Student: The target is a flavin reductase like domain-containing protein from Pseudonocardiaceae: MDRTGERFRRTASRFPTGVTVLSTVVDGQPHGMTVNAFTSVSVDPLMILVSVNHDSRTYRHISSSAVFAVTMLSAGQEGVARAFADPKRPSGARSFVDIPWRAAPYTGCPILPEGVGYFDCVLDRIHPVGDHAVLIGAVRAFDVLTGRPPLLFLHSEFTEPGRPSPKGKQR

The starting minibinder is: SEDEEIRELLRMLRRALRRDERRLRRVRGGPGGGSAAAAIRARALEIRAYVLRRFARRLEEMSPEEKRLLREILRWILAQ

Co-folded model of the target and the binder:
Amino acid sequence: MDRTGERFRRTASRFPTGVTVLSTVVDGQPHGMTVNAFTSVSVDPLMILVSVNHDSRTYRHISSSAVFAVTMLSAGQEGVARAFADPKRPSGARSFVDIPWRAAPYTGCPILPEGVGYFDCVLDRIHPVGDHAVLIGAVRAFDVLTGRPPLLFLHSEFTEPGRPSPKGKQR
Amino acid sequence: SEDEEIRELLRMLRRALRRDERRLRRVRGGPGGGSAAAAIRARALEIRAYVLRRFARRLEEMSPEEKRLLREILRWILAQ
């Protein structure tokens, strides 16, 4: 990556995000990768999006399976986030060894129950955008998981929320 | 031409859909066809067929870049 790309990533890293595992299932085999480019899109109908590199193994699997799930990670899951961000991680079920997961209710895509929430999606649309694709997901099931604080990504580092600001009472 | 590209993509979509229909019949009609594992496999094939039919209906509205991406997806699916 050249100097312009490095400056771009440094600049983008000033915006804090949550951290997710984007997952799918192909022929009974689970796949996943760490993604922070997630957002909710629509409440009617229920839609989300994620942005992923064209070259990722998980993108290729989703493009053929037409299903995916997103688990938003909790602060205690930094190790999970690092494992699914590693490009040398094993394929399929071996990448989930020692990581608790269960099948999402509609699609069967893996969700990670120690996270803070999940979305279970059918692929609605794929938009090519430069070296990435934006995946639009039609949400078929979703829920809160744990009440733990979310895992955050800021300055290219994993962190967690600070103390809440004191709230004044409104009359 | 664009019309020729759309016809080719429709042919590829129909091939993928017919292959998935045959797979679905085998999952349901083969050994263990009433099992929970077979139900999961059948659900996956049904969802993919739904998505491929949606792509077919939208094909004339797709941009050139979207059609190119769909072609690569279909090549990958059909090579499986």
């Amino acid at each position: 990556m050249d100097r312009t790309g490095e400056r771009f990533r440094r600049t983008a890293s000033r915006f804090p995000t949550g951290v997710t595992v984007l997952s799918t299932v192909v022929d009974g085999q689970p796949h996943g990768m760490t993604v922070n480019a997630f957002t909710s899109v629509s409440v009617d109908p229920l839609m989300i999006l994620v942005s992923v590199n064209h070259d990722s193994r998980t993108y290729r699997h989703i493009s053929s399976s037409a299903v995916f799930a997103v688990t938003m990670l909790s602060a205690g899951q930094e190790g999970v986030a690092r494992a699914f961000a590693d490009p040398k991680r094993p394929s399929g079920a071996r990448s989930f060894v020692d990581i608790p997961w269960r099948a999402a209710p509609y699609t069967g895509c893996p969700i990670l129950p120690e996270g803070v929430g999940y979305f279970d999606c059918v692929l609605d649309r794929i938009h090519p955008v430069g070296d990435h694709a934006v995946l639009i997901g039609a949400v078929r099931a979703f829920d809160v998981l744990t009440g733990r604080p979310p895992l955050l990504f800021l300055h290219s580092e994993f962190t967690e929320p600070g103390r809440p600001s004191p709230k004044g009472k409104q009359r | 031409s664009e019309d020729e590209e759309i016809r080719e993509l429709l042919r590829m979509l129909r091939r993928a859909l017919r292959r998935d229909e045959r797979r679905l019949r085998r999952v349901r009609g083969g050994p263990g066809g009433g099992s929970a594992a077979a139900a999961i496999r059948a659900r996956a094939l049904e969802i993919r067929a739904y998505v491929l039919r949606r792509f077919a209906r939208r094909l004339e509205e797709m941009s050139p870049e979207e059609k190119r991406l769909l072609r690569e997806i279909l090549r990958w699916i059909l090579a499986q």

Tutor: Every structure and binding effect we discuss is inferred by computation, not observed.

Student: In the first round, do the binder mutations Phe55→Trp and Glu60→Arg do anything to binding at all?

Tutor: Yes, they are predicted to strengthen it. Phe55 only grazes target Asp124, whereas the larger Trp packs against target Leu123 and, with its ring NH available, hydrogen-bonds to Asp124's backbone. Binder position 60 makes no steady contact either way, so Trp is the likelier contributor, though it isn't tested alone. This variant becomes our template, the best design so far.

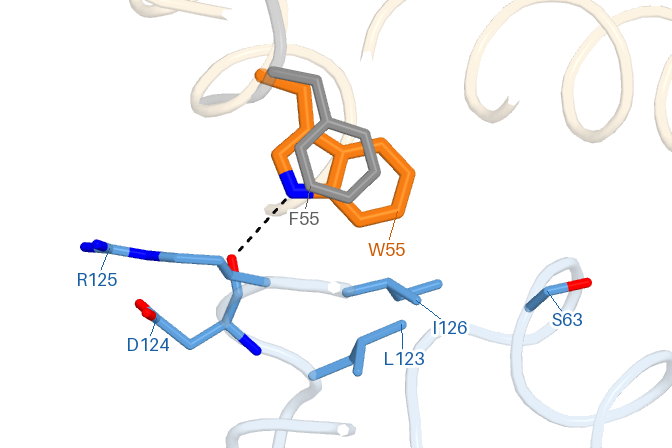
Phe55→Trp near target Leu123 and Asp124, with the old side chain gray, the new one orange and target residues blue. These views use one predicted model apiece and draw its polar contacts as dashes; the text follows the consensus of the predictions, so the two can differ.

Student: How would Ile40→Gln change the interaction with the target?

Tutor: It would strengthen it, by prediction. Ile40 has no steady contact, but Gln's amide hydrogen-bonds to the backbone of target Thr107, in a loop. That may explain the gain, even though binder Arg54 loses its hydrogen bond to target Asp124's backbone. Gln40 joins the template.

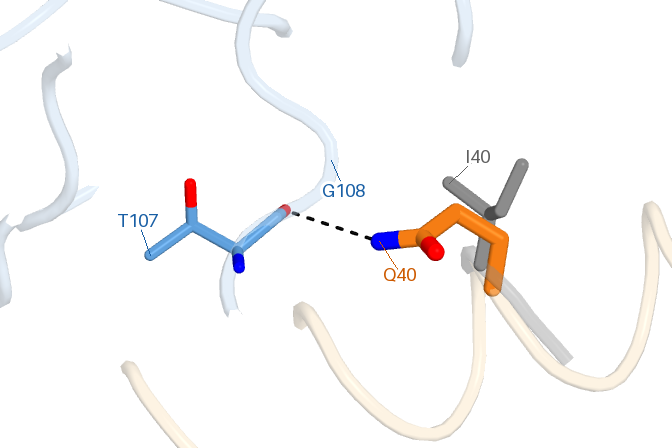
Ile40→Gln beside target Thr107 and Gly108.

Student: Does the Leu13→Ile variant lose affinity for the target?

Tutor: No, predicted affinity is about the same. Neither of these similar hydrophobic residues, on the binder's first helix, steadily touches the target. The template keeps Leu13.

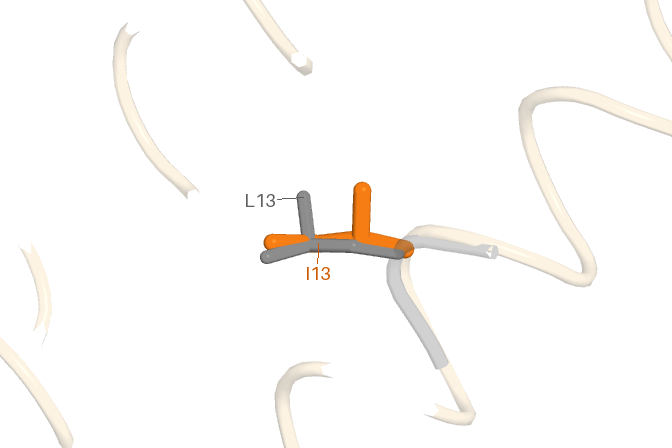
Leu13→Ile, with no target residue close enough to draw.

Student: How would Arg41→Asn with Arg58→Asn change the binder's engagement with the target?

Tutor: They weaken modelled engagement, so neither is kept. Position 41 has no steady contact before or after. Arg58, however, forms a salt bridge and a backbone hydrogen bond with target Asp124, and rests against target Arg125 despite their like charges. The short, neutral Asn loses all of this, which probably explains the decline.

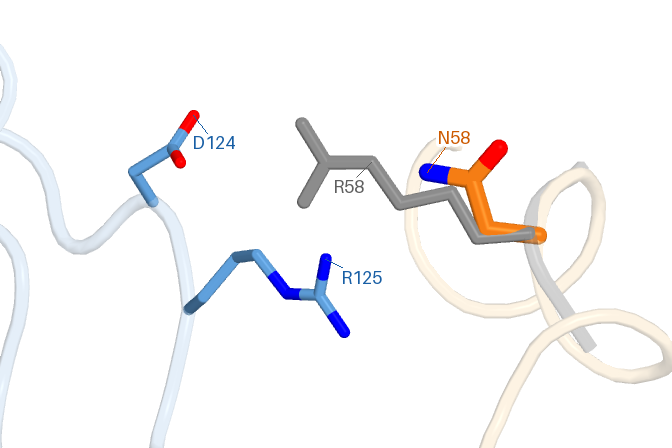
Arg58→Asn beside target Asp124 and Arg125.

Student: Do Glu66→Ile and Trp76→Tyr, on the third helix, affect binding at all?

Tutor: Yes, they are expected to weaken it. Glu66 hydrogen-bonds to target His127 and packs on Pro128; the nonpolar Ile only brushes that stretch. Tyr76 keeps Trp's contact with target Arg60 and adds Ser64. Binder Arg54 regains its backbone bond to target Asp124, but Arg58 loses its bond and salt bridge there. The lost polar contacts may be the cost, though we can't separate the mutations. The template stands.

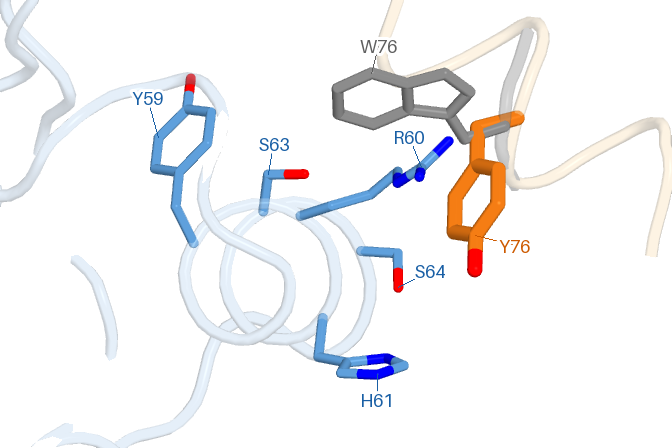
Trp76→Tyr near target Tyr59, Arg60 and Ser64.

Student: How would Gln40→Ala plus Glu65→Arg change the interaction?

Tutor: The predictions say it likely wouldn't change. Ala gives up the hydrogen bond to target Thr107, while Arg65 packs against target Pro128, which Glu65 only skims. Either these effects offset each other or both are small. Neither mutation is carried forward.

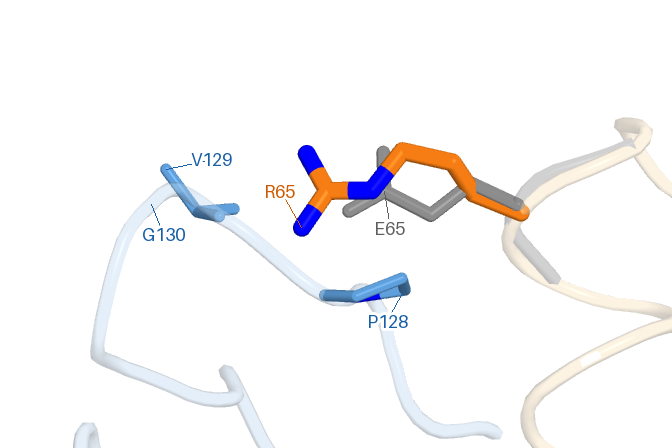
Glu65→Arg near target Pro128, Val129 and Gly130.

Student: Does the variant with Leu69→Met and Gln80→Glu lose affinity?

Tutor: No, it gains predicted affinity and becomes the template. Met69 packs against target Ile126 and Pro128 just as Leu does, and Glu80 lightly touches target Ser64, where Gln has no steady contact. At target Asp124, binder Arg54 recovers its backbone bond while Arg58 loses its salt bridge. Flexible Met may fit its hydrophobic patch better, but the contacts don't clearly explain the gain.

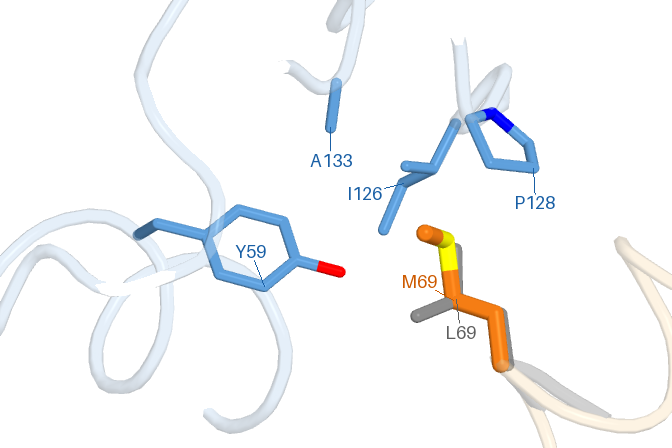
Leu69→Met among target Tyr59, Ile126, Pro128 and Ala133.

Student: How would Gln40→Glu with Met69→Pro change engagement?

Tutor: They weaken predicted engagement sharply, and no reliable bound arrangement emerges. In the template, Gln40 only grazes target Gly108, while Met69 sits against target Ile126 and Pro128. Proline lacks the backbone NH a helix needs, so I suspect it distorts the third helix, although Glu40 could contribute. Both are dropped.

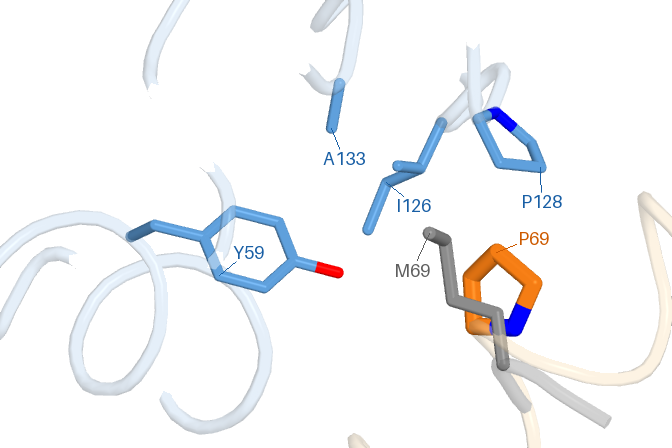
Met69→Pro, overlaid on the template's pose, near target Ile126 and Pro128.

Student: Do Gln40→Ala and Val51→Ile do anything to binding?

Tutor: Yes, they greatly weaken it in the model. Ala40 loses only a glancing contact, and Ile51 still packs on target Ala66. But neighbors on the second helix lose their packing: binder Ile47 with target Thr107, Tyr50 with Val122, and Trp55 with Leu123. Since Ala40 appears earlier in a neutral pair, the bulkier Ile51 is the stronger suspect, perhaps wedging the helix away. We keep the template.

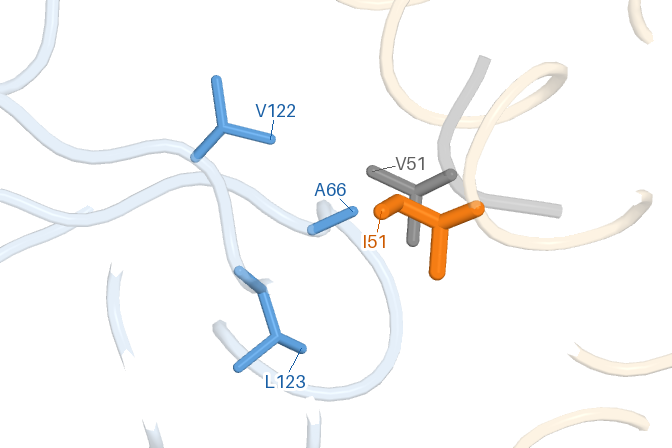
Val51→Ile near target Ala66, Val122 and Leu123.

Student: How would Ile73→Lys change the interaction?

Tutor: It would weaken it severely, according to the prediction. Ile73 packs against Ser63 on a target helix; with Lys, the binder has no dependable placement. A long, charged side chain probably suits this close contact poorly. Ile73 stays.

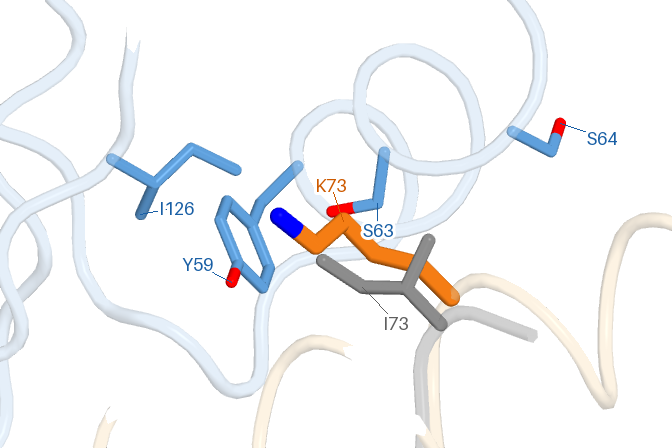
Ile73→Lys near target Tyr59, Ser63, Ser64 and Ile126.

Student: Does the Ala16→Ile, Gly33→Ala variant lose affinity?

Tutor: No, computed affinity rises, and both mutations enter the template. Neither position steadily touches the target before or after, so contacts don't explain it. Ile16 might improve the binder's internal packing, or Ala33 stiffen its loop, but that is conjecture.

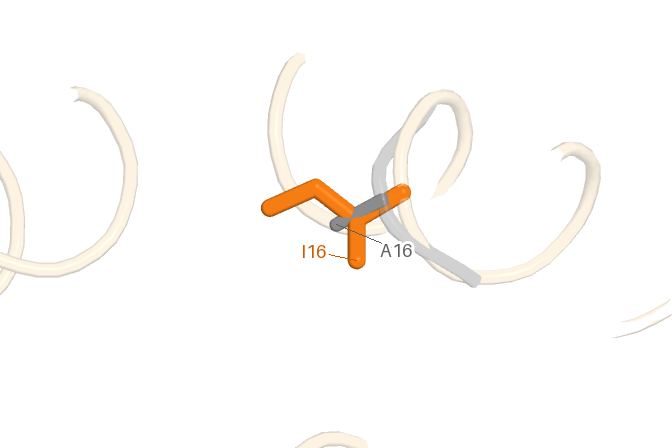
Ala16→Ile, with no target residue near enough to show.

Student: How would Ile47→Val with Arg58→Lys change engagement?

Tutor: They weaken it in the predictions. Ile47 spans target Val67, Tyr106, Thr107 and Val122, while the smaller Val reaches only the valines. Lys58 keeps the positive charge but none of Arg's contacts with target Asp124, including a salt bridge present again in this template, or Arg125. Binder Arg43 gains packing on target Tyr106, but Tyr50 loses Val122. Either mutation could be responsible, and neither is kept.

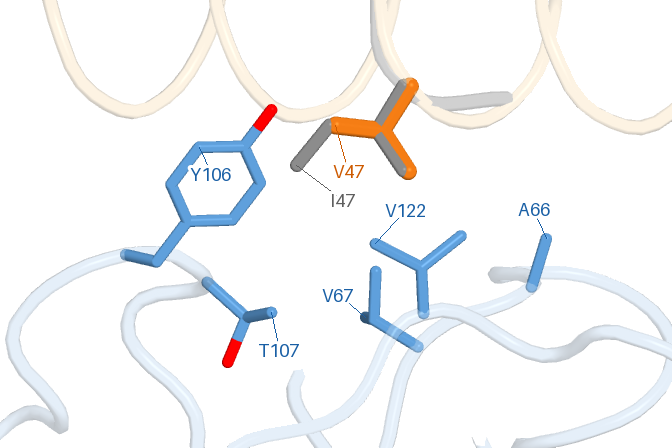
Ile47→Val among target Val67, Tyr106, Thr107 and Val122.

Student: Does Ile73→Phe do anything to binding?

Tutor: Yes, it is predicted to weaken it greatly. Phe retains target Ser63 and adds Tyr59 and Ile126, while binder Trp76 gains packing on target Ser63 and Glu80 a hydrogen bond to Ser64. Those added contacts don't account for the decline. Taken with Lys73, it suggests this site favors a compact hydrophobic side chain. The template retains Ile.

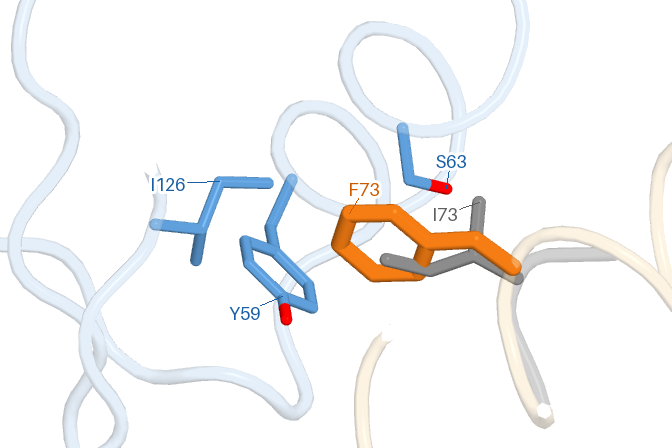
Ile73→Phe beside target Tyr59, Ser63 and Ile126.

Student: How would Val51→Met and Trp76→Asp change the interaction?

Tutor: They are expected to weaken it substantially. Met51 keeps target Ala66 and adds Leu123, but binder Tyr50 loses target Val122, as with Ile51. Asp76 trades Trp's broad packing on target Tyr59 and Arg60 for a salt bridge with that arginine. Crowding at 51, lost aromatic surface at 76, or both could be the cause. The template is unchanged.

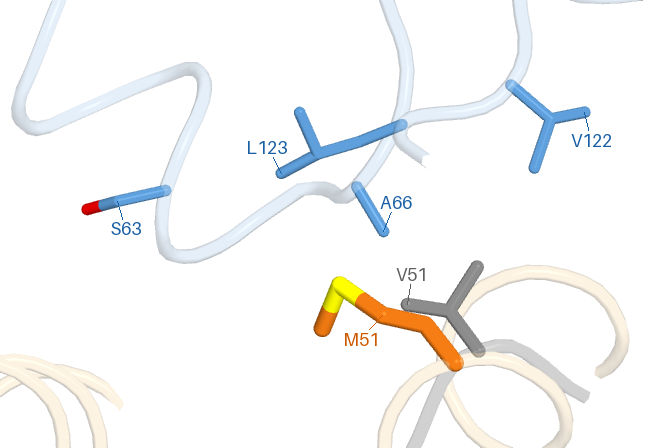
Val51→Met near target Ala66, Val122 and Leu123.

Student: Does the variant with Ile47→Asp and Arg54→Lys lose affinity?

Tutor: Yes, much of the predicted affinity is lost. Lys54 preserves Arg's salt bridge and backbone bond with target Asp124, but Asp47 keeps only target Val122 from Ile's patch. Binder Arg43 gains packing on target Tyr106, yet Tyr50 loses Val122, Val51 loses Ala66, and Arg58 loses its backbone bond to Asp124. A charge in that largely hydrophobic patch is the likelier cause. Neither mutation is kept.

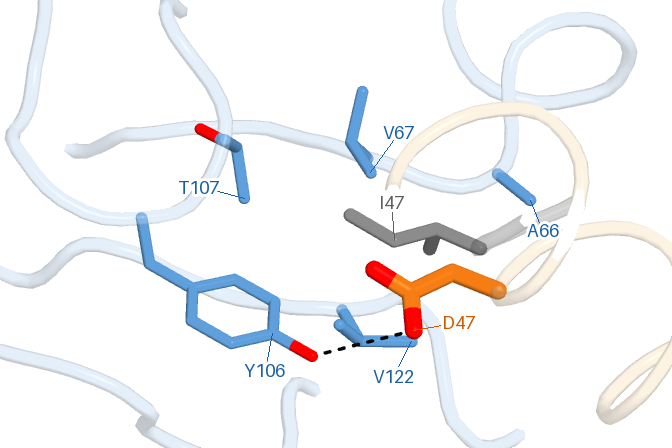
Ile47→Asp among target Val67, Tyr106, Thr107 and Val122.

Student: Which design is best overall?

Tutor: The template carrying Ala16→Ile, Gly33→Ala, Ile40→Gln, Phe55→Trp, Glu60→Arg, Leu69→Met and Gln80→Glu. It is predicted to bind far better than the start, with a confidently modelled interface.

Its sequence is: SEDEEIRELLRMLRRILRRDERRLRRVRGGPGAGSAAAAQRARALEIRAYVLRRWARRLREMSPEEKRMLREILRWILAE

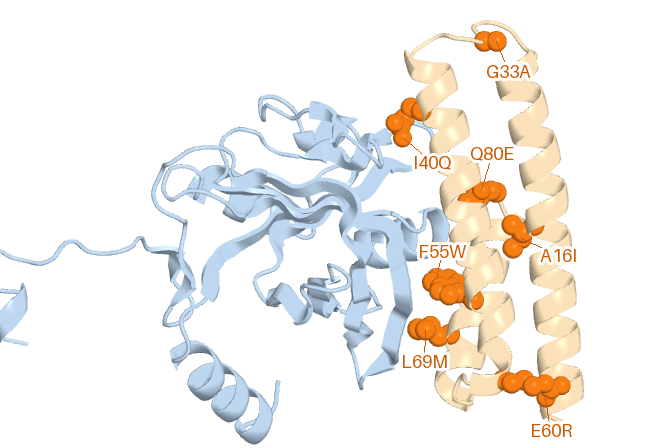
The final complex, with the target pale blue, the binder pale orange and side chains that differ from the start as orange spheres.

Student: So what does this target want from a binder?

Tutor: The predictions favor two helices combining snug packing with polar anchors. On the binder's second helix, they favor hydrophobic Ile47 in the patch around target Val67 and Val122, small Val51 against Ala66, and large Trp55 against Leu123 and Ile126. Long, positive Arg54 and Arg58 pair with target Asp124, while binder Gln40, Arg43 and Arg48 hydrogen-bond to the target's backbone.

On the third helix, they favor polar Glu66 at target His127, hydrophobic Met69 on Ile126 and Pro128, compact Ile73 on Ser63, and broad, aromatic Trp76 on Tyr59 and Arg60.

They disfavor Lys or Phe at binder position 73. Less certainly, because these mutations come in pairs, they also argue against shrinking or charging 47, enlarging 51, replacing Arg58, Glu66 or Trp76, and putting proline at 69.